Student: This site on the MmcQ/YjbR family DNA-binding protein from Nocardia testacea mixes aromatic rings and leucines with arginines and polar loops. How can a binder cover the greasy parts while satisfying the polar groups between them? We start with a 94-residue minibinder.

Target: MTATGDDVRAYALALPATTEQFAWGMPTFRVDSRLFLTLPEDETSMAVRCPIVDRDELVQAEPGKFWIAGHEANNAWVRVRLAALDDLDEMRDIVLDSWRLAAPESLAAGVTRVS

Starting binder: MIKGYERLNKKERKRQKKILKKQIKELKKRIKKGVKFFKKNPKDKERQKKILKELKEQFLYLLSIVMAFLSDDDELNDKMENLRQELKALKAMM

Computed backbone of the complex, before any changes:
């Protein structure tokens, strides 16, 4: 029902070439060494890659789900409140989109969405 | 136009890394000066808070660039973790 940090971790680690590393005081997730996901502090939120135009639209449309950390304002990252997401499928879609942005093109082409 | 989520070419990556290494060195010097100030002024909590806030803001700015563009660089990742530890130690002096 409501996504938790454990749900995020389990899904992320099932994606191809994805590893977890503790760095900068938090769990970080990388595909082929490139960062695409973090679980800050108490794991009630996650940070994911999201193009700036799309991020700004998400924050405007759903400020209860998405926000911009101040020091990330000029970079293509968005913060996500896990408890505010509708279901696990929404969480998985958000994580997969970020993974695709970070993954090598050849690896990303082999992954399709599963509804 | 969608941009900024990633991908610097090889020349841009090298230039950014060089700039970041200089800025990391400068921040380390500023943290050292902060340690001296905290030791000399242990009761000036207002100045200590202001100094720590400024140093943390600089750290977060540098980290955001590494996270966005150079997150696969082990040297920079290690340098940022070392800076984080130095700031944590400075905060603990308060």
């Amino acid at each position: 029902m409501t996504a938790t940090g454990d749900d995020v971790r389990a899904y992320a680690l099932a994606l191809p070439a994805t590893t977890e590393q503790f760095a900068w005081g938090m769990p970080t997730f990388r595909v082929d060494s490139r960062l695409f996901l973090t679980l800050p502090e108490d794991e009630t939120s996650m940070a994911v890659r999201c193009p700036i135009v799309d991020r700004d639209e998400l924050v405007q449309a759903e400020p209860g789900k998405f926000w911009i950390a101040g020091h990330e304002a000029n970079n293509a990252w968005v913060r996500v409140r896990l408890a505010a997401l509708d279901d696990l499928d929404e969480m998985r879609d958000i994580v997969l989109d970020s993974w695709r942005l970070a993954a090598p093109e050849s690896l990303a082409a082999g992954v399709t969405r599963v509804s | 136009m969608i941009k900024g989520y990633e991908r610097l070419n090889k020349k841009e990556r090298k230039r950014q890394k060089k700039i970041l290494k200089k800025q990391i060195k400068e921040l380390k010097k500023r943290i050292k000066k902060g340690v001296k100030f905290f030791k000399k002024n242990p009761k000036d909590k207002e100045r200590q808070k202001k100094i720590l806030k400024e140093l943390k803001e600089q750290f977060l700015y540098l980290l955001s660039i590494v996270m966005a563009f150079l997150s696969d660089d082990d040297e920079l990742n290690d340098k940022m973790e070392n800076l984080r530890q130095e700031l944590k130690a400075l905060k603990a002096m308060m």

Tutor: The binder's second helix lies across the target's Trp24, Leu35, His71 and Asn75, and its third helix also meets that tryptophan. Its N-terminal loop reaches the target's Arg34 and Leu101. All structures and outcomes here are computed predictions about the interface, not measurements. Each design is compared with the template, the best binder so far, and substitutions always refer to the binder.

Student: Would Tyr61→Gln, in the second helix, be preferred over the template?

Tutor: No, neither is predicted to bind better. Tyrosine only grazes the target's His71, and glutamine does the same, so the ring seems to contribute little. The binder's Arg84 picks up contact with the target's Gly25, without evident benefit.

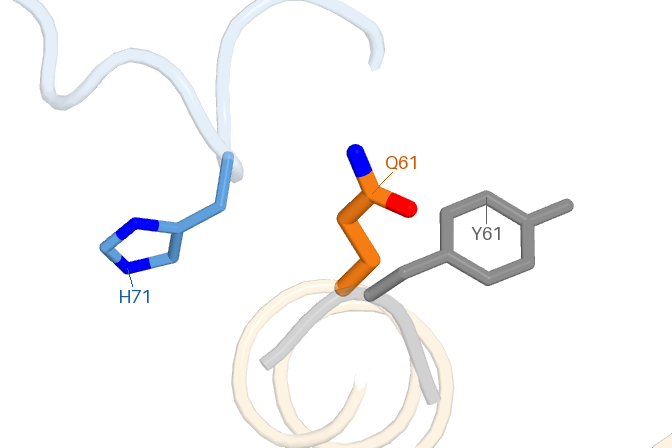
Tyr61→Gln beside the target's His71, with the old side chain gray, the new one orange and target residues blue. Only one of the repeated predictions is pictured each time, with dashes for its possible hydrogen bonds; some don't hold up in repeat predictions, and the text doesn't count them.

Student: Is Arg7→Ala, in the N-terminal loop, likely to gain or lose affinity?

Tutor: Likely neither; predicted affinity holds. Arginine rests against the target's Arg34 and hydrogen-bonds to the backbone of its Leu101 and Ala103, whereas alanine makes no lasting contact. Perhaps relief from two neighbouring positive charges offsets the lost bonds.

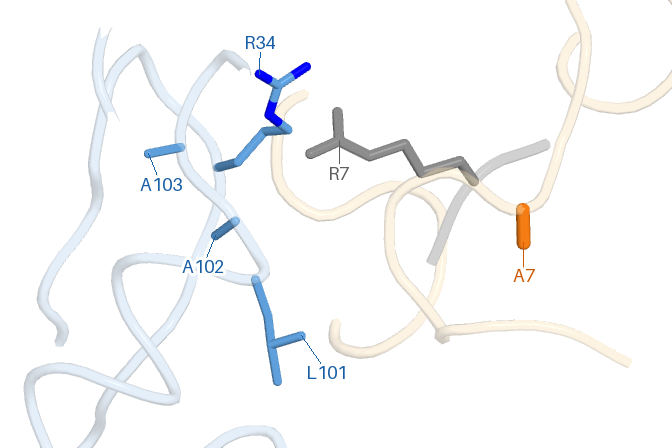
Arg7→Ala with the target's Arg34, Leu101, Ala102 and Ala103.

Student: How would you characterise Tyr5→Asp together with Ala68→Thr?

Tutor: Favourable: predicted binding improves, and this design becomes the template. In the second helix, Thr68 keeps alanine's backbone hydrogen bond to the target's Arg49 and its packing on Asn75, and adds a hydrogen bond to the target's Trp77. In the loop, Asp5 gives up tyrosine's contact with the target's Leu101. The binder's Ser64 also loses its bond to the target's His71 backbone. A small hydroxyl side chain finding a partner is a plausible source of the gain, but the two substitutions are not separated.

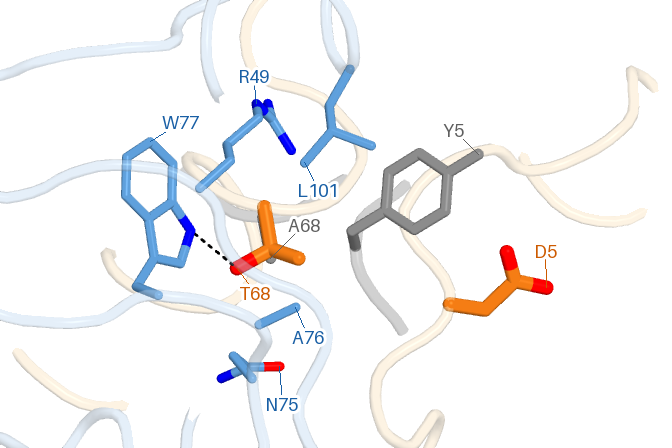
Ala68→Thr and Tyr5→Asp with the target's Arg49, Asn75, Trp77 and Leu101.

Student: Would Ile51→Val, in the second helix, be an improvement?

Tutor: No, the two are expected to bind about equally. Neither side chain keeps contact with the target, so trimming one carbon here probably goes unnoticed at the interface.

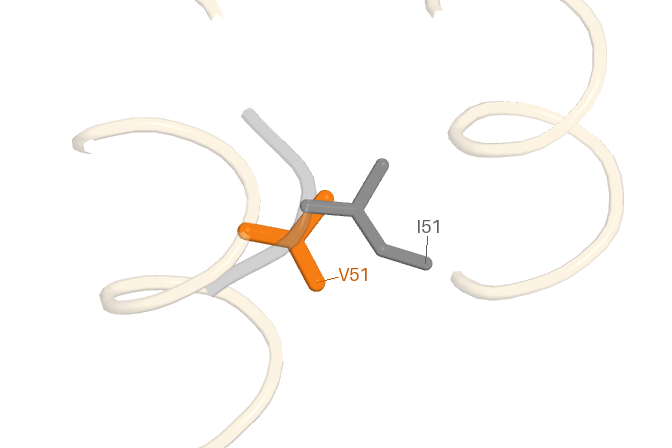
Ile51→Val, with no target residue close enough to be drawn.

Student: Does Phe69→Tyr, further along that helix, stand to gain or lose affinity?

Tutor: Probably neither, according to the prediction. Both rings just brush the target's Asn75, and the added hydroxyl finds no hydrogen-bond partner on the target.

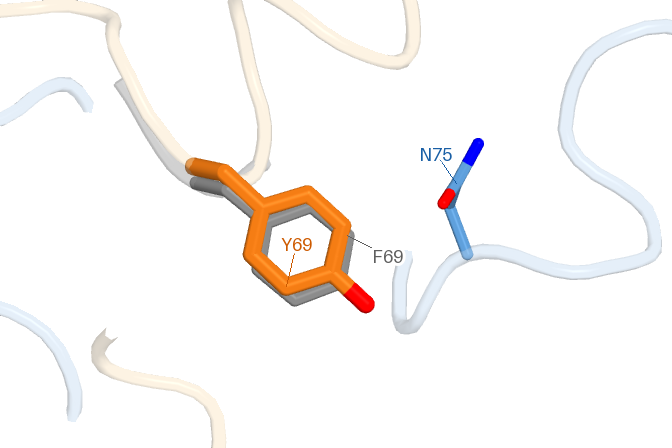
Phe69→Tyr beside the target's Asn75.

Student: What is the effect of Leu60→Ala with Leu63→Lys, both in the second helix?

Tutor: Strongly unfavourable: predicted binding suffers badly. Ala60 still meets the target's His71 and Lys63 its Trp24, but one is smaller than leucine and the other charged. The binder's Phe59 and Val66 now lie against that tryptophan, and Thr68 against the target's Trp77. Meanwhile the third helix loses Asn77's packing and hydrogen bond to the target's Trp24, along with Glu81's bond to its backbone. The hydrophobic cover seems to rearrange for the worse, though this pair alone cannot apportion the loss.

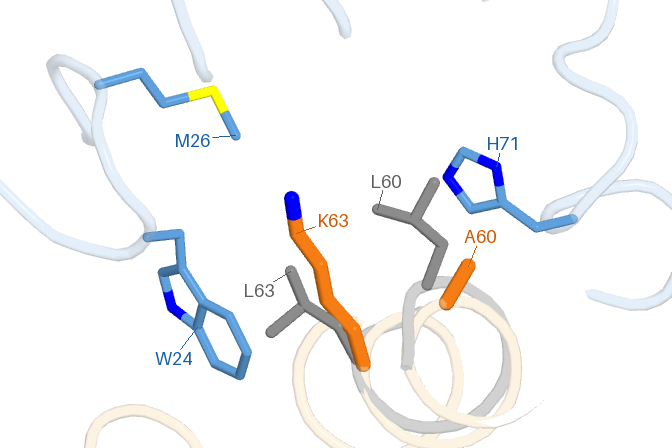
Leu63→Lys and Leu60→Ala with the target's Trp24, Met26 and His71.

Student: Would Asp72→Ile, in the loop after the second helix, be preferred?

Tutor: No, the template is predicted to bind far better. Aspartate lies against the target's Ser33 and Arg34, while the isoleucine design cannot be placed reliably on the target. A wholly nonpolar side chain may be ill suited to this polar edge.

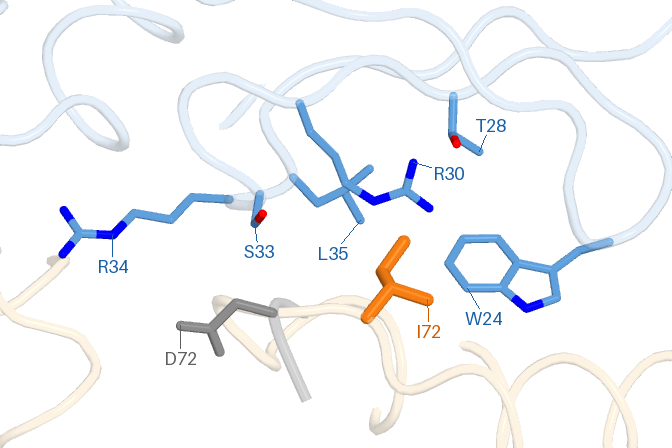
Asp72→Ile with the target's Arg30, Ser33, Arg34 and Leu35.

Student: Is affinity likely to rise or fall with Met67→Phe and Ser71→Trp?

Tutor: It is predicted to fall steeply, and no dependable binding arrangement emerges. In the second helix, Met67 touches the target's Trp24 and Leu35, with its backbone bonded to Arg49. Just beyond it, Ser71 packs against the target's Leu35 and hydrogen-bonds to that residue's backbone, while its own backbone bonds to the target's Arg30. Rigid rings may not fit where a flexible chain and a small hydroxyl sit, but either substitution could be responsible.

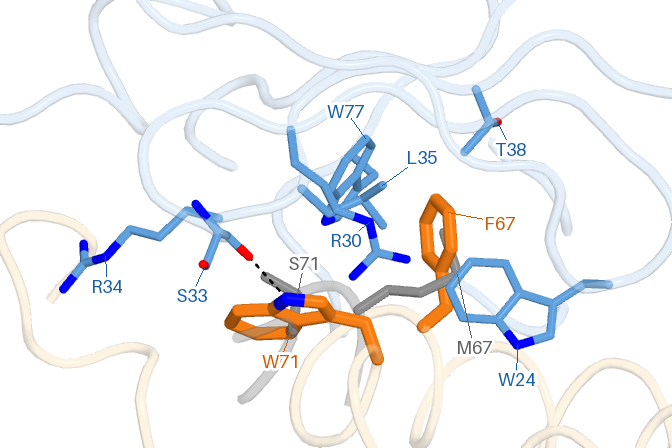
Met67→Phe and Ser71→Trp with the target's Trp24, Arg30, Leu35 and Trp77.

Student: How does Gly4→Gln, in the N-terminal loop, affect binding?

Tutor: It is neutral in the prediction. Glycine skims the target's Ala76 and glutamine has no persistent contact, so there seems little to lose here.

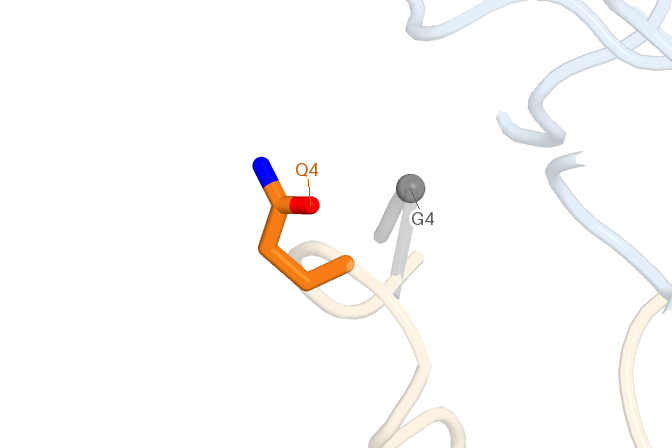
Gly4→Gln, with the old binder laid onto the new pose and no target residue near enough to be drawn.

Student: Would Glu6→Arg with Leu63→Pro be favoured over the template?

Tutor: No, the template is expected to bind much better, and the new design has no trustworthy position on the target. Glu6 only grazes the target's Arg34, though arginine would bring a like charge near it. Proline removes the leucine that covers the target's Trp24, and it lacks the backbone NH a helix needs. Helix disruption is a reasonable suspect, although the two effects cannot be untangled.

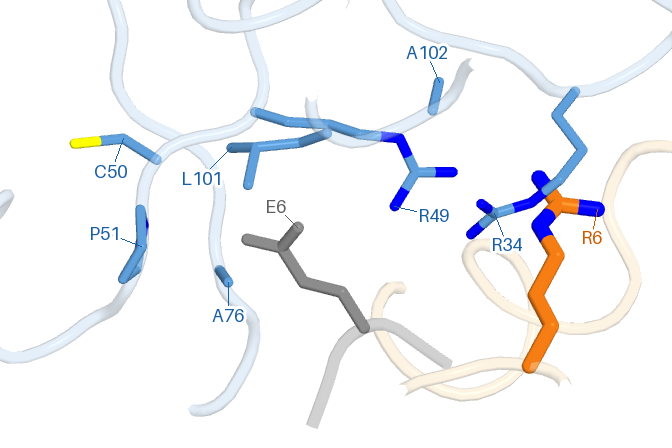
Glu6→Arg, laid onto the earlier design's pose, with the target's Arg34, Arg49 and Leu101.

Student: Should Phe69→His gain or lose affinity?

Tutor: Neither; computed affinity stays about level. Histidine, like phenylalanine, scarcely reaches the target's Asn75, and the binder's Arg84 again gains contact with the target's Gly25. Three different rings fare alike, suggesting that position 69 is peripheral.

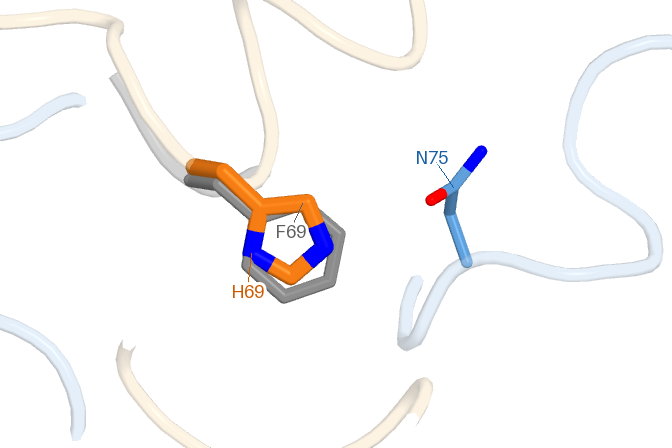
Phe69→His beside the target's Asn75.

Student: How would you describe the effect of Met80→Arg, in the third helix?

Tutor: Very unfavourable: predicted binding drops sharply, leaving no credible docked structure. Methionine makes only glancing contact with the target's Trp24, which does not explain so large a loss. Arginine may put a charge into the hydrophobic surroundings of that ring, or disturb packing between the binder's helices.

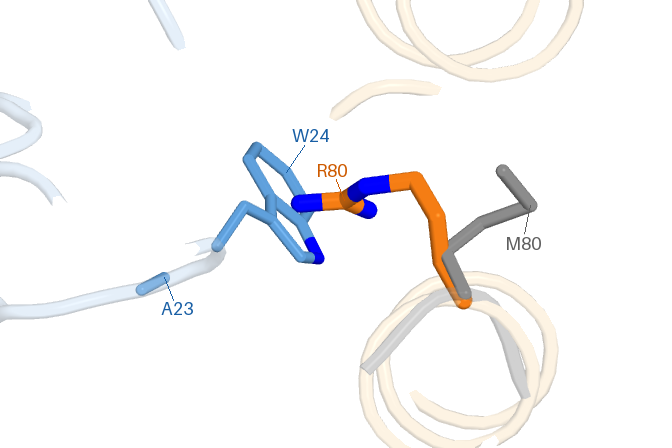
Met80→Arg, laid onto the earlier design's pose, with the target's Ala23 and Trp24.

Student: Would Ser64→Val, in the second helix, engage the target better?

Tutor: No, the prediction favours the template by a wide margin. Serine sits against the target's His71 and hydrogen-bonds to its Asn75; with valine, the binder's placement becomes uncertain. Valine has no hydroxyl and branches close to the backbone, so it may both forfeit the bond and crowd a tight polar spot.

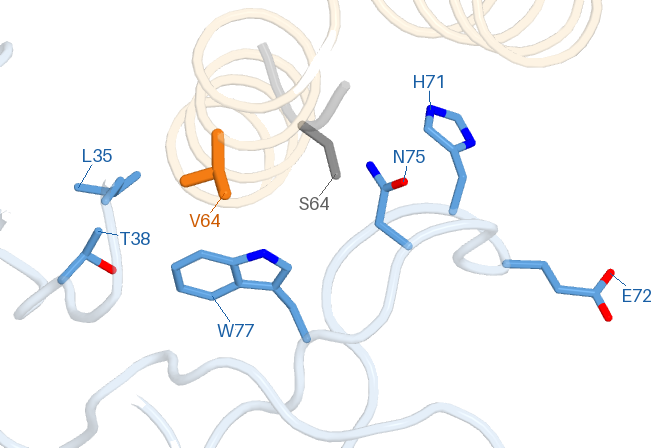
Ser64→Val with the target's His71, Glu72, Asn75 and Trp77.

Student: Are Glu6→Trp and Glu81→Lys together likely to gain or lose affinity?

Tutor: Likely to lose it, the prediction says. Trp6 trades a faint contact with the target's Arg34 for packing on its Arg49, Leu101 and Ala102. In the third helix, Lys81 loses glutamate's hydrogen bond to the target's Trp24 backbone and hardly reaches that residue. The binder's Arg84 now bonds to that backbone, and Met80 packs on the tryptophan. Either the bulky ring or the charge reversal could be costly; added contacts do not guarantee a gain.

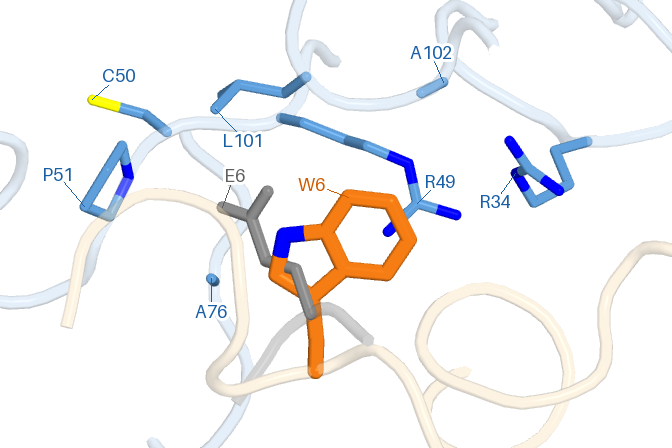
Glu6→Trp with the target's Arg34, Arg49, Leu101 and Ala102.

Student: What does Glu6→Leu do to binding?

Tutor: It leaves predicted binding essentially unaltered. Where glutamate only brushes the target's Arg34, leucine bonds to it through the backbone and packs on the target's Arg49 and Leu101. The contacts do not explain the lack of gain. A hydrophobic residue is tolerated here, which hints that Lys81 hurts the previous design, but tryptophan is larger and remains a suspect.

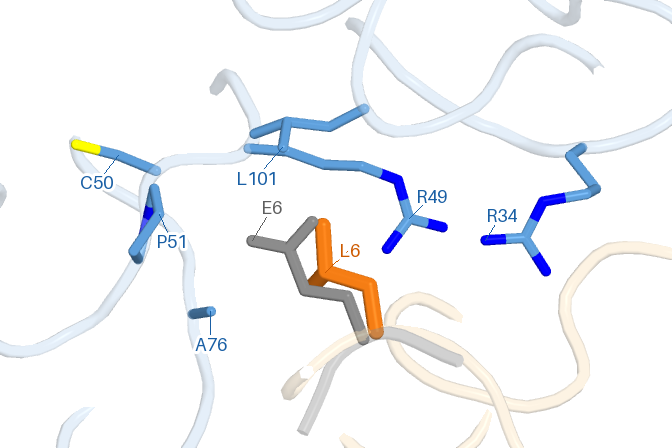
Glu6→Leu with the target's Arg34, Arg49 and Leu101.

Student: Would Asp72→Thr be preferred over the template?

Tutor: No, neither has a predicted advantage. Threonine lies against the target's Ser33 and Arg34 just as aspartate does, so the negative charge appears dispensable. Threonine is also branched like isoleucine, which points to isoleucine's greater size or lack of polarity as its problem.

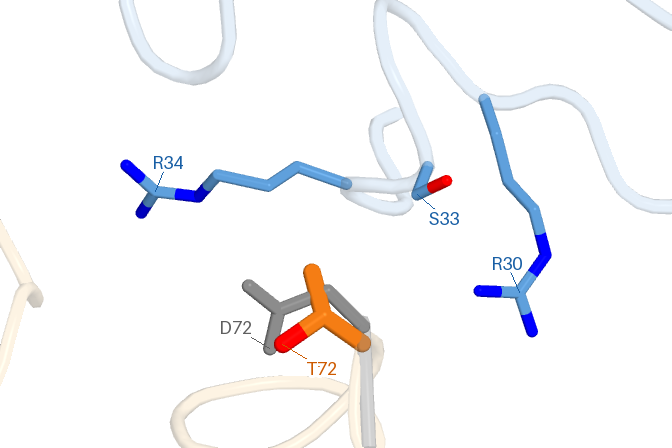
Asp72→Thr with the target's Arg30, Ser33 and Arg34.

Student: Is Leu63→Lys on its own likely to gain or lose affinity?

Tutor: It is predicted to lose affinity, though less than when paired with Leu60→Ala. Lysine still packs on the target's Trp24, joined by the binder's Phe59 and Val66, and Ser64 regains its bond to the target's His71 backbone. Yet the binder's Asn77 and Glu81 again lose their contacts with Trp24. Leucine's branched, uncharged tip seems to suit this ring better, and the steeper loss in the pair suggests that Leu60 matters too.

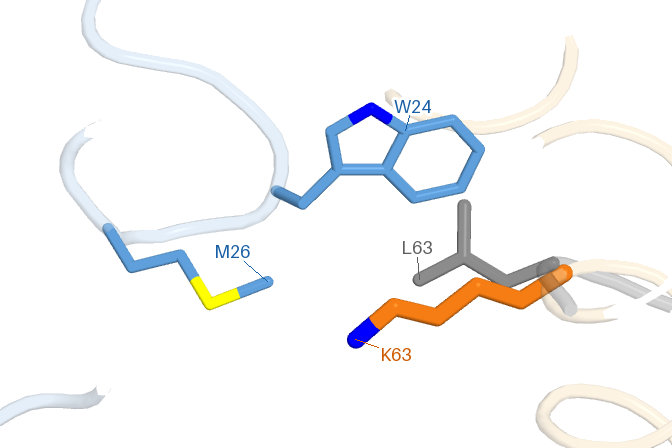
Leu63→Lys with the target's Trp24 and Met26.

Student: How would you characterise Asn77→Ala, in the third helix?

Tutor: Neutral: binding is expected to hold. Alanine keeps the packing on the target's Trp24 and the hydrogen bond to it, which comes from the binder's backbone and needs no amide side chain. The binder's Glu81 loses its bond to the Trp24 backbone at no apparent cost, so losing that bond alone probably does not explain the weaker lysine designs.

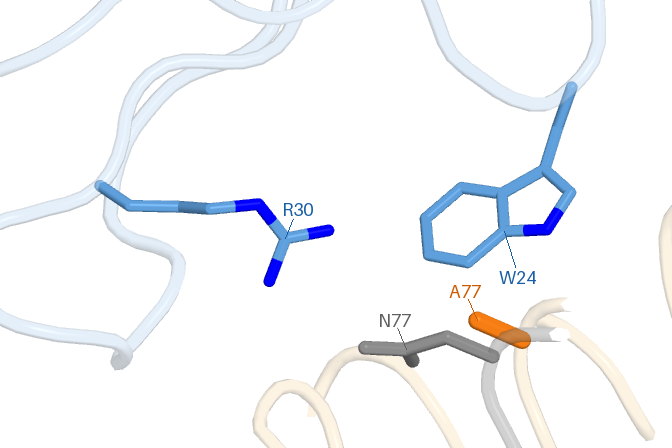
Asn77→Ala with the target's Trp24 and Arg30.

Student: Would Arg84→Tyr, also in the third helix, be preferred?

Tutor: Yes, it is predicted to bind better, and it becomes the template. Arginine packs on the target's Trp24, while tyrosine covers both Trp24 and Gly25. The binder's Met80 and Glu81 now pack on the tryptophan as well. A flat ring can lie close to glycine, which has no side chain, and it seems to complete a snugger enclosure of this loop.

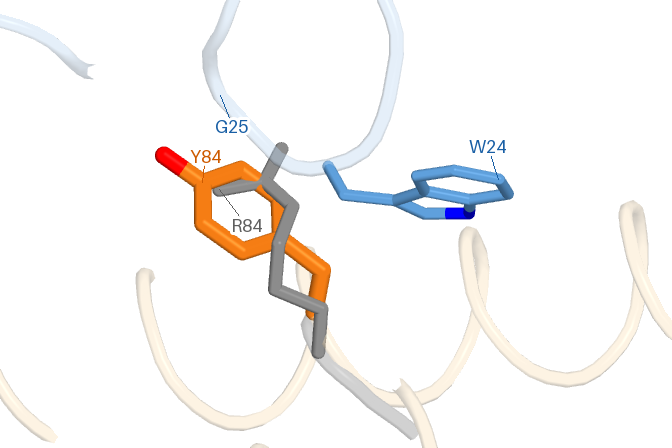
Arg84→Tyr with the target's Trp24 and Gly25.

Student: Which design is best overall, and what does this target want from a binder?

Tutor: The best carries Tyr5→Asp, Ala68→Thr and Arg84→Tyr. It is predicted to bind far better than the starting binder, with a confidently modelled interface.

Final binder: MIKGDERLNKKERKRQKKILKKQIKELKKRIKKGVKFFKKNPKDKERQKKILKELKEQFLYLLSIVMTFLSDDDELNDKMENLYQELKALKAMM

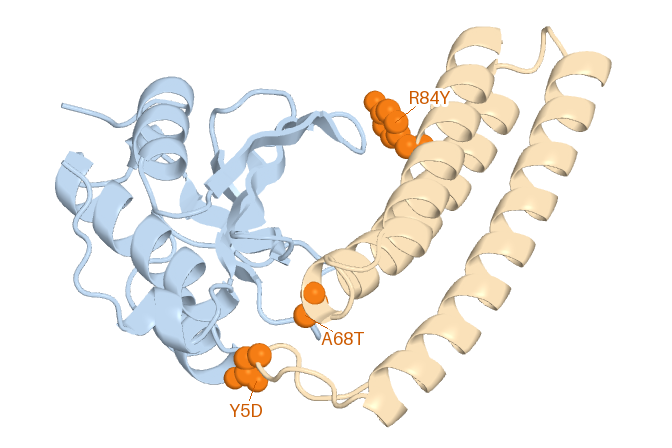
The whole final complex, with the target pale blue, the binder pale orange and the side chains that differ from the start as orange spheres.

Tutor: The predictions favour enclosing the target's Trp24 with largely nonpolar side chains: the binder's Leu63, Met67 and Met80, plus an aromatic ring at 84 that reaches the target's Gly25. They also favour keeping Leu60 against the target's His71.

Beside that patch, they favour small polar residues. The binder's Ser64 bonds to the target's Asn75, Thr68 to its Trp77 and Ser71 to its Leu35 backbone, though the last two are never changed alone. Backbone hydrogen bonds from this stretch engage the target's Arg30 and Arg49, and position 72 accepts aspartate or threonine. Binder positions 4, 7, 51, 61, 69 and 77 tolerate the substitutions tried, as does position 6 with leucine.

The predictions argue against lysine at 63, arginine at 80, valine at 64 and isoleucine at 72. On evidence from paired substitutions only, they also discourage proline at 63, large rings at 67 and 71, and tryptophan at 6 combined with lysine at 81.